Minibinder design against a Marichromatium thioredoxin

A tryptophan stands out at this site, in a loop just ahead of the paired cysteines of the target, a thiol-disulfide isomerase/thioredoxin from Marichromatium. All structures and binding outcomes here are computed predictions, not assay results.

Target sequence: MTTPTDAKKPRRRQLWRWGLNLLLFVAALQAIDWWKTRPLPSGEAPPLQGIALDGERRTLADYRGAPLLVHFWASWCPICRVSEGAIAAVAEDHQVLTVAMQSGSDADIAAYLDAQGLDLVVIPDPDGAIAARWGVGAVPTSFVLDATGAIHSSTMGLSTAPGLRARLWAAAQGAPAAETLPPPAARL

Starting binder: SPILEIIIRIIVQIIVTIIIIILSKIVFKLAEDDDDEDLIDNLIQLLIQLILINYYLRIDLIHHIYFFIMRNIQAKKYKKKKKKKKKKKKKKKK

Structure prediction before any mutation:
Amino acid sequence: MTTPTDAKKPRRRQLWRWGLNLLLFVAALQAIDWWKTRPLPSGEAPPLQGIALDGERRTLADYRGAPLLVHFWASWCPICRVSEGAIAAVAEDHQVLTVAMQSGSDADIAAYLDAQGLDLVVIPDPDGAIAARWGVGAVPTSFVLDATGAIHSSTMGLSTAPGLRARLWAAAQGAPAAETLPPPAARL
Amino acid sequence: SPILEIIIRIIVQIIVTIIIIILSKIVFKLAEDDDDEDLIDNLIQLLIQLILINYYLRIDLIHHIYFFIMRNIQAKKYKKKKKKKKKKKKKKKK
């Protein structure tokens, strides 16, 4: 019976230190993520309109009244491929509009979606002009818009379906007036 | 700009690496002097966290460099495609 191992620090003090260090680490990761998104626009969303691959013209105004996920991706982006399943899963129960940045012609993008087994609303952006207006410097990049079309949050890099759903839920809390109030004419 | 974002990320990476080196030297000196064990343990935990953050930032930098290269390649392809369409239009008009 020996043991110097009983000379270890008190468990209470070590657990407190671990908790504080974990909290600081998580805070540092959140600060880095906030810093990464600093060049992205905030407030009112930039214009986004075009003819989607399904032939329908889409504008941001078509999505007012509920939160919207706007997702920028490219067919040549390996990291985008990892997130595509999460985006498609969110699209099953939330409004999702995607922009295919510099991914070729409509036929090129359609072939990519078919090869990946994806069913998404896609606005082609073959020259990257839409992405440039939105300040998108790298893909994948996602914006969560509230019901009024203001940017509630943005993410850069990999995303998960639960994380995106949480952001969409938070955006719904931030703009309840558009969903529960009379039409704009009644406000006057 | 894309280039500015890459430069900023390189500078941040260098700064974090320098902090890691300095902290490593402090920890080594304190351990050599048989100093406060609680302080040394806290500094080691901070060092591990900084190393993990440095890897996260390095992956982010590599992604931005890759994206910058690839978007320039795709921009050249798009310009090439536009020139072919313009030639076809001129040929049809003549």

That tryptophan is target W76. The binder's long second helix follows the target's N-terminal helical region from R17 to K36, then reaches W76 and the G137 to V139 loop. Its first helix meets target W35 and R38. Each candidate is made from the template, the best binder so far, and compared with it. Edited positions always belong to the binder.

1. Here is the call for I to M at position 8: predicted binding is flat. In the first helix, binder I8 rests against target W35. The longer methionine keeps that contact and also reaches target R38, while binder Y56 loses its hydrogen bond to target D33. Either hydrophobic side chain seems adequate, and the template keeps I8.

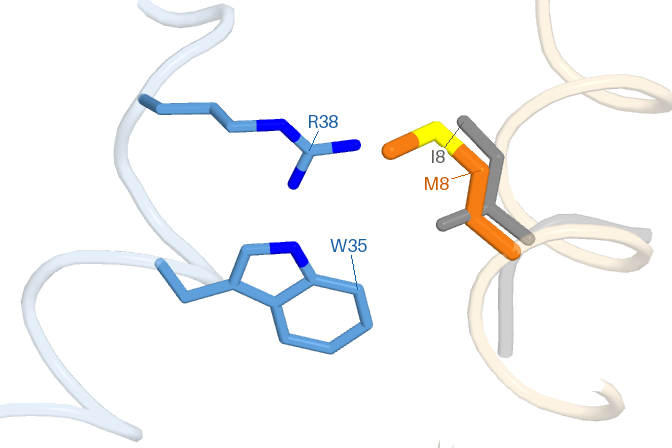
I to M at position 8, with the old side chain in gray, the new one in orange, and target W35 and R38 in blue. Each close-up shows one of several predicted models, with close polar atoms joined by dashes; the text counts only contacts that most of the models share.

2. For the binder carrying D to W at position 38 and Y to M at position 66, predicted association is on par with the template. Both sit in the second helix. Position 38 gives up target K9 and only grazes R17. Position 66 loses its hydrogen bond to the target W76 backbone and its contact with P78. The contacts do not explain why this costs so little. Neither edit is kept.

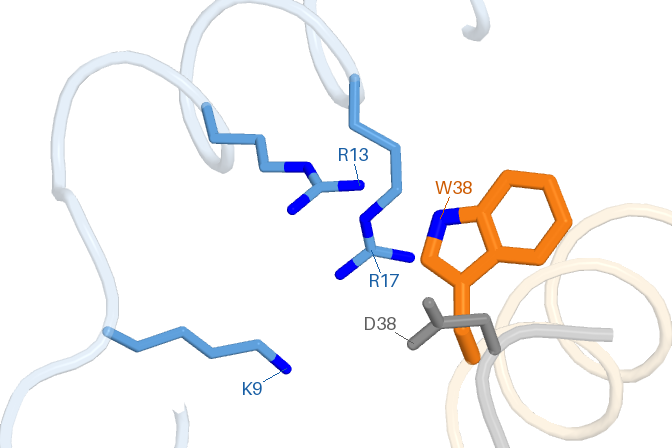
D to W at position 38, with target K9, R13 and R17.

3. Combining E to R at position 5 with H to N at position 63 likely disfavors complex formation. Binder E5 forms a salt bridge with target R38, which arginine cannot do, and it touches target P39 instead. Position 63 stays against target I79 but loses a hydrogen bond to the V139 backbone. Either loss could contribute, and both edits are dropped.

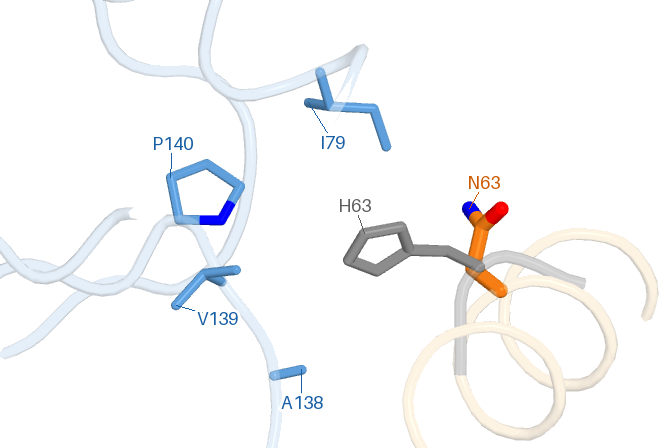
H to N at position 63, with target I79, A138, V139 and P140.

4. With Y to M at position 66 alone, modelled binding parallels the template. Methionine has no hydroxyl to offer the target W76 backbone, and it makes no lasting contact with P78 either. The tyrosine's contacts thus appear dispensable in this setting, though the template retains it.

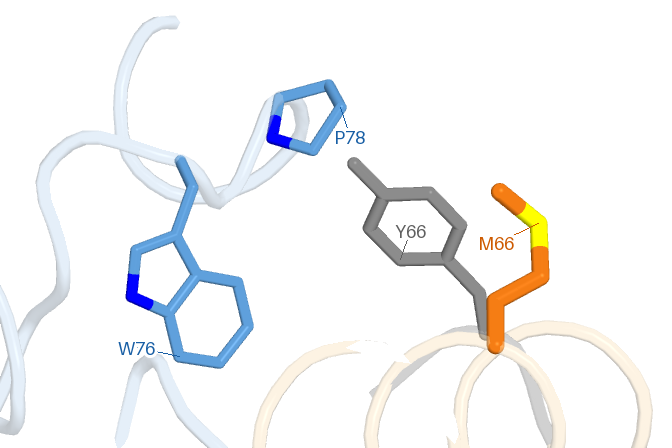
Y to M at position 66, with target W76 and P78.

5. E to Q at position 37 with H to M at position 63 is likely a wash. Position 37 has no stable contact before or after. Binder M63 still lies against target I79, but the hydrogen bond to the V139 backbone goes, suggesting that the template can spare this bond. Neither edit carries forward.

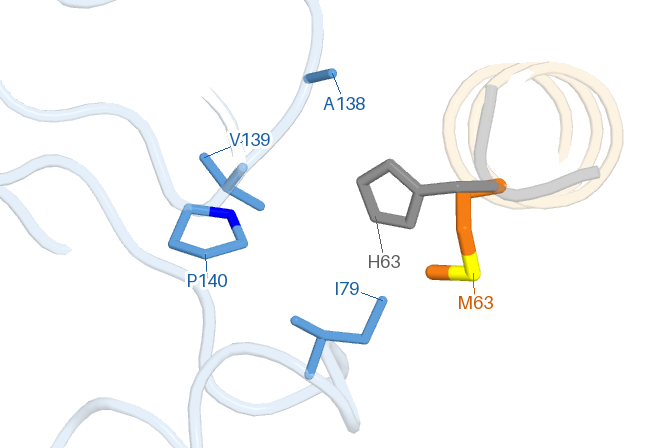
H to M at position 63, with target I79, A138, V139 and P140.

6. Here is the call for Q to F at position 49: predicted binding is up. In the second helix, binder Q49 touches target F25 and hydrogen-bonds to the N21 backbone. Phenylalanine trades that bond for packing across target N21, L22 and F25, and binder N42 shifts its hydrogen bond from target R17 to N21. An aromatic ring probably covers this largely nonpolar helix face better than an amide does. This candidate becomes the template.

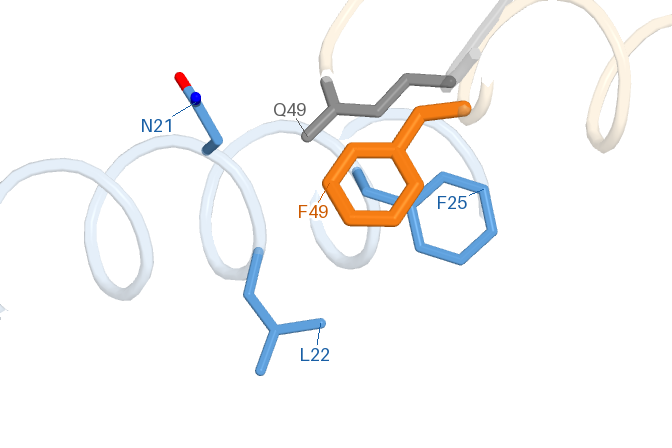
Q to F at position 49, with target N21, L22 and F25.

7. For the binder carrying L to F at position 57 and Q to R at position 74, predicted association is disfavored relative to the template. Binder L57 only brushes target I32, whereas phenylalanine presses against I32 and W35. Binder R74 keeps the contact with target W76 and adds a hydrogen bond to the Q102 backbone. However, the salt bridge from binder K81 to target D108 disappears, which may offset these gains. Neither edit can be singled out, and both are dropped.

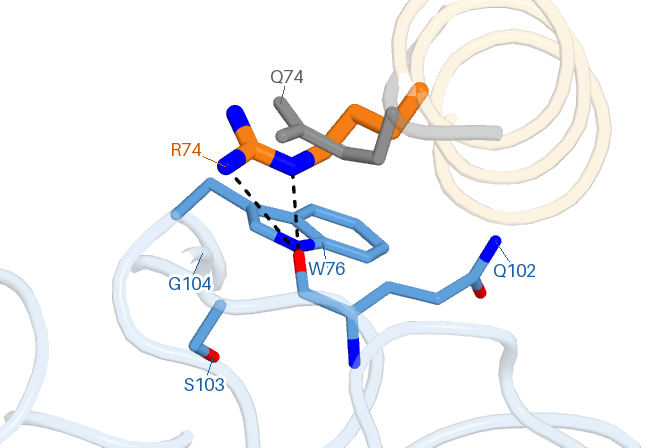
Q to R at position 74, with target W76, Q102, S103 and G104.

8. Pairing T to A at position 17 with F to Q at position 49 likely disfavors complex formation. Position 17, in the first helix, has no lasting target contact in either form. Binder Q49 recovers its bond to the target N21 backbone but gives up packing against N21 and L22. Since this reverses candidate 6, the missing ring is the probable cause. The template stands.

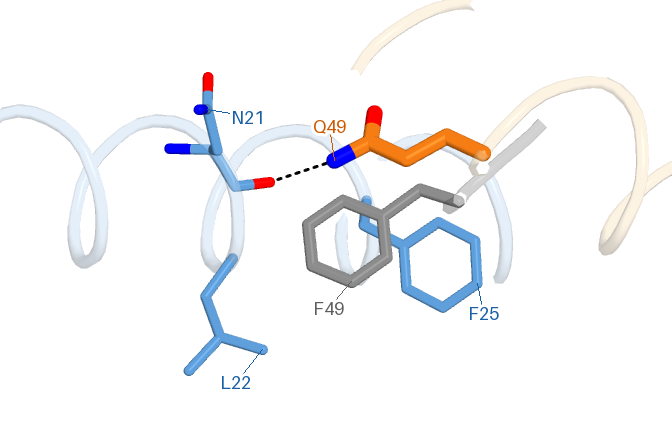
F to Q at position 49, with target N21, L22 and F25.

9. With D to E at position 60, computed binding underperforms the template. Both acids, midway along the second helix, lie against target K36 and form a salt bridge with it, so the contacts leave the difference unexplained. Glutamate's extra methylene may fit the spacing less well. The template keeps D60.

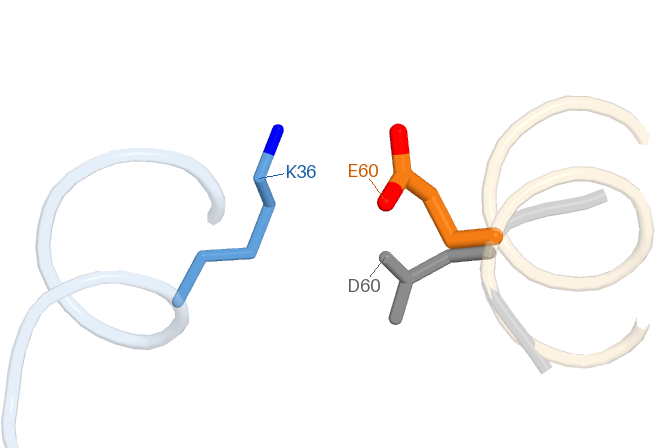
D to E at position 60, with target K36.

10. D to E at position 60 together with F to H at position 67 is likely a setback. The salt bridge to target K36 persists. Binder H67 keeps the phenylalanine's contacts with target W76, A138 and V139, loses M101 and G137, and adds a hydrogen bond to the V139 backbone. Because the position 60 edit is unfavorable alone, the histidine's own effect is unclear. Neither edit is kept.

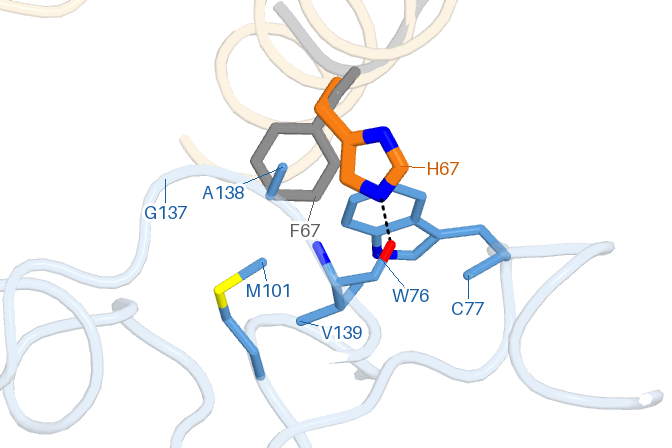
F to H at position 67, with target W76, M101 and G137 to V139.

11. Here is the call for N to D at position 42: predicted binding is flat. Early in the second helix, aspartate turns a simple contact with target R17 into a salt bridge and keeps the hydrogen bond to N21. The cost of stripping water from the charges may cancel the gain. The template keeps N42.

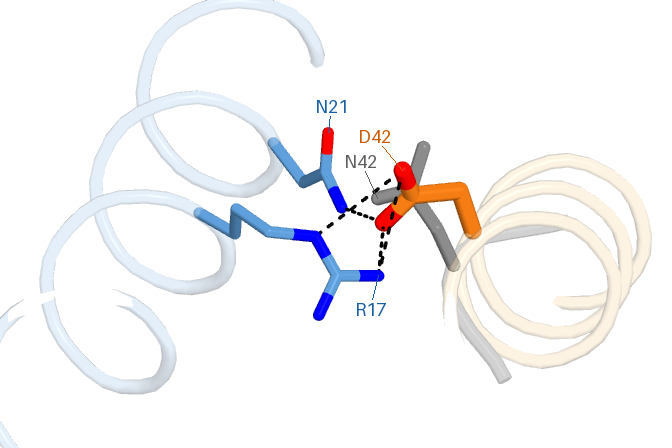
N to D at position 42, with target R17 and N21.

12. For the binder carrying D to G at position 35, expected association is on par with the template. This position lies in the loop between the binder's helices, where neither residue holds a target contact, which plausibly explains the indifference. The edit is not retained.

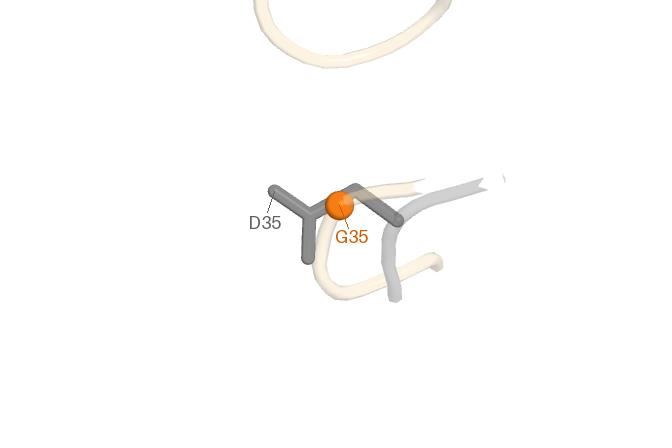
D to G at position 35, with no target residue near enough to draw.

13. H to N at position 63, on its own, likely leaves complex formation unaffected. Asparagine keeps target I79 and loses the bond to the V139 backbone, much as methionine does. This points toward the position 5 edit as the liability in candidate 3, although the template has changed since. Binder H63 stays.

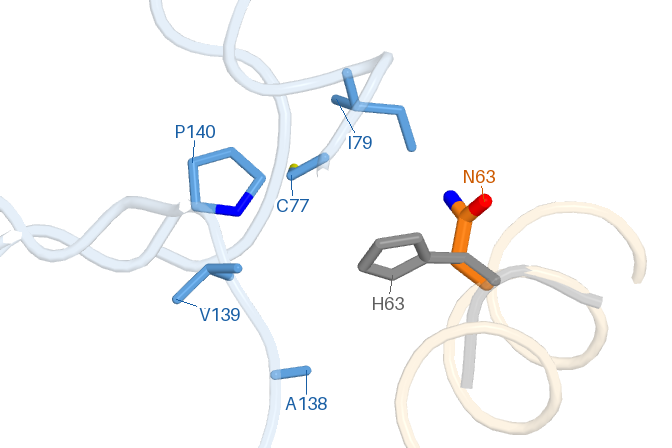
H to N at position 63, with target C77, I79 and A138 to P140.

14. With H to N at position 63 and F to N at position 67, modelled binding outperforms the template. Both asparagines hydrogen-bond to the target V139 backbone. Binder N63 still touches target I79, while binder N67 keeps target W76 and A138 but sheds the ring's other packing. Since the position 63 edit alone is neutral, the gain appears to depend on N67, possibly in partnership with N63. Small amides one helical turn apart may satisfy this loop's backbone better than bulky rings. Both edits enter the template.

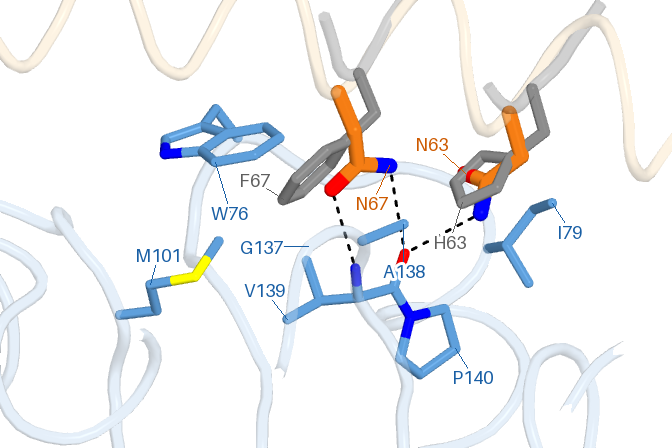
F to N at position 67 and H to N at position 63, with target W76, I79, M101 and G137 to P140.

15. A to R at position 75 is likely a wash. Farther along the second helix, alanine only skims target Q102, and arginine does no more despite its length and charge. The side chain seems to find no partner here, and the template keeps A75.

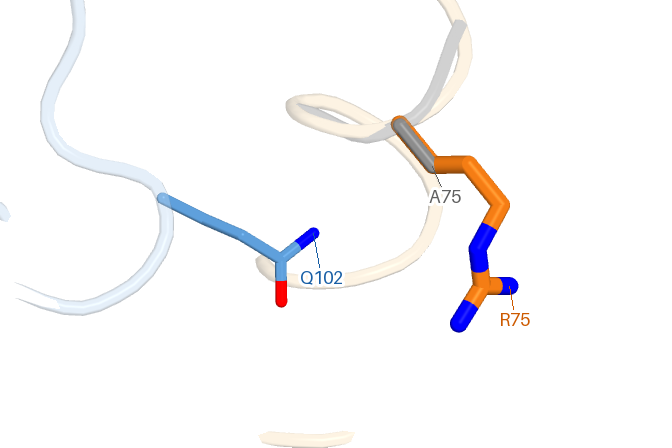
A to R at position 75, with target Q102.

16. Here is the call for F to Q at position 49 with N to F at position 67: predicted binding is sharply down. Position 49 again loses packing against target N21 and L22. Binder F67 touches more of the target, including C77, but neither it nor binder N63 now bonds to the target V139 backbone. Undoing favorable features at two separate patches probably accounts for the large drop. The template is unchanged.

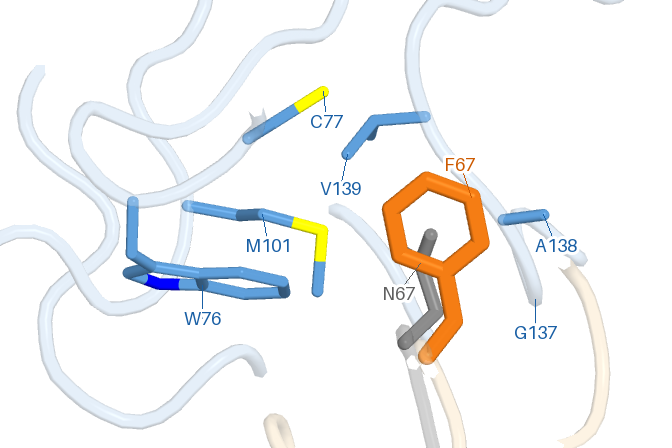
N to F at position 67, with target W76, C77, M101 and G137 to V139.

17. For the binder carrying L to M at position 46, computed association is on par with the template. Binder L46, one turn from F49, leans on target N21, whereas methionine makes no persistent contact. That contact seems to contribute little, and the edit is not kept.

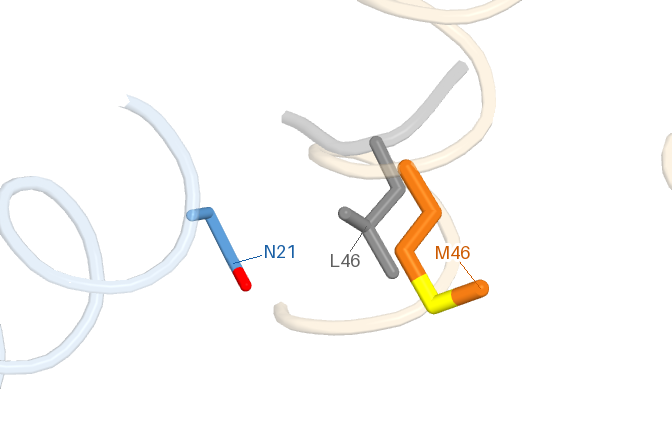
L to M at position 46, with target N21.

18. Combining R to W at position 9 with Y to K at position 66 likely disfavors complex formation by a wide margin. Tryptophan removes a positive charge near target R38 but contacts K36 in place of W35. Binder I8 and V12 also lose target W35, and binder I53 loses target I32. Binder K66 keeps target P78 but loses its packing and hydrogen bond with W76. As methionine is tolerated at position 66, disrupted first-helix packing is a plausible cause, though the lysine may contribute. Both edits are dropped.

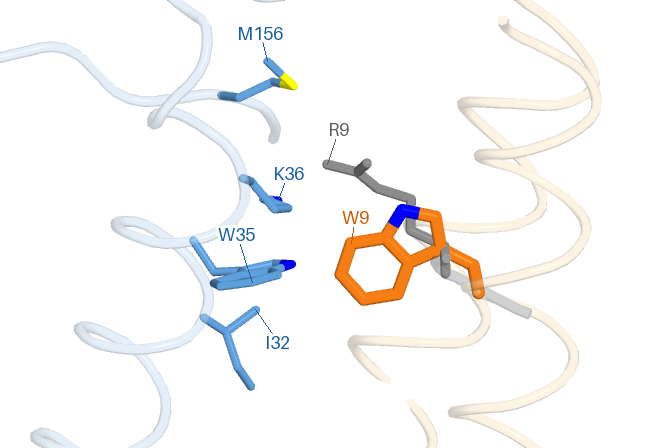
R to W at position 9, with target I32, W35, K36 and M156.

The best design is candidate 14, which carries Q to F at position 49, H to N at position 63 and F to N at position 67. It is predicted to bind far better than the start, and its interface is modelled with confidence.

Final binder: SPILEIIIRIIVQIIVTIIIIILSKIVFKLAEDDDDEDLIDNLIQLLIFLILINYYLRIDLINHIYNFIMRNIQAKKYKKKKKKKKKKKKKKKK

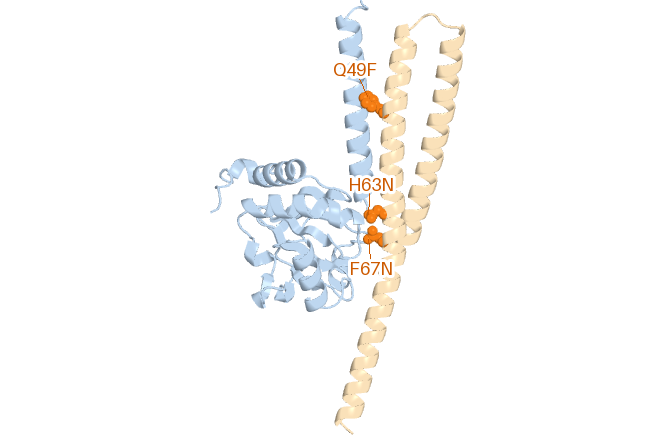
The final complex, with the target in pale blue, the binder in pale orange and side chains that differ from the start as orange spheres.

The predictions favor different chemistry at two patches. The target helix face at N21, L22 and F25 prefers phenylalanine to glutamine at binder position 49. The target backbone at V139 prefers a pair of small hydrogen-bonding amides at positions 63 and 67. Between these patches, aspartate at position 60 suits target K36 better than the longer glutamate.

Less directly, the predictions favor an acid at position 5 facing target R38, and nonpolar side chains at positions 8 and 12 against target W35. Positions 35, 42, 46, 66 and 75 tolerate the single edits tried, without gain. Combinations to avoid are binder R5 with N63, F57 with R74, and especially W9 with K66 or a return to Q49 with F67.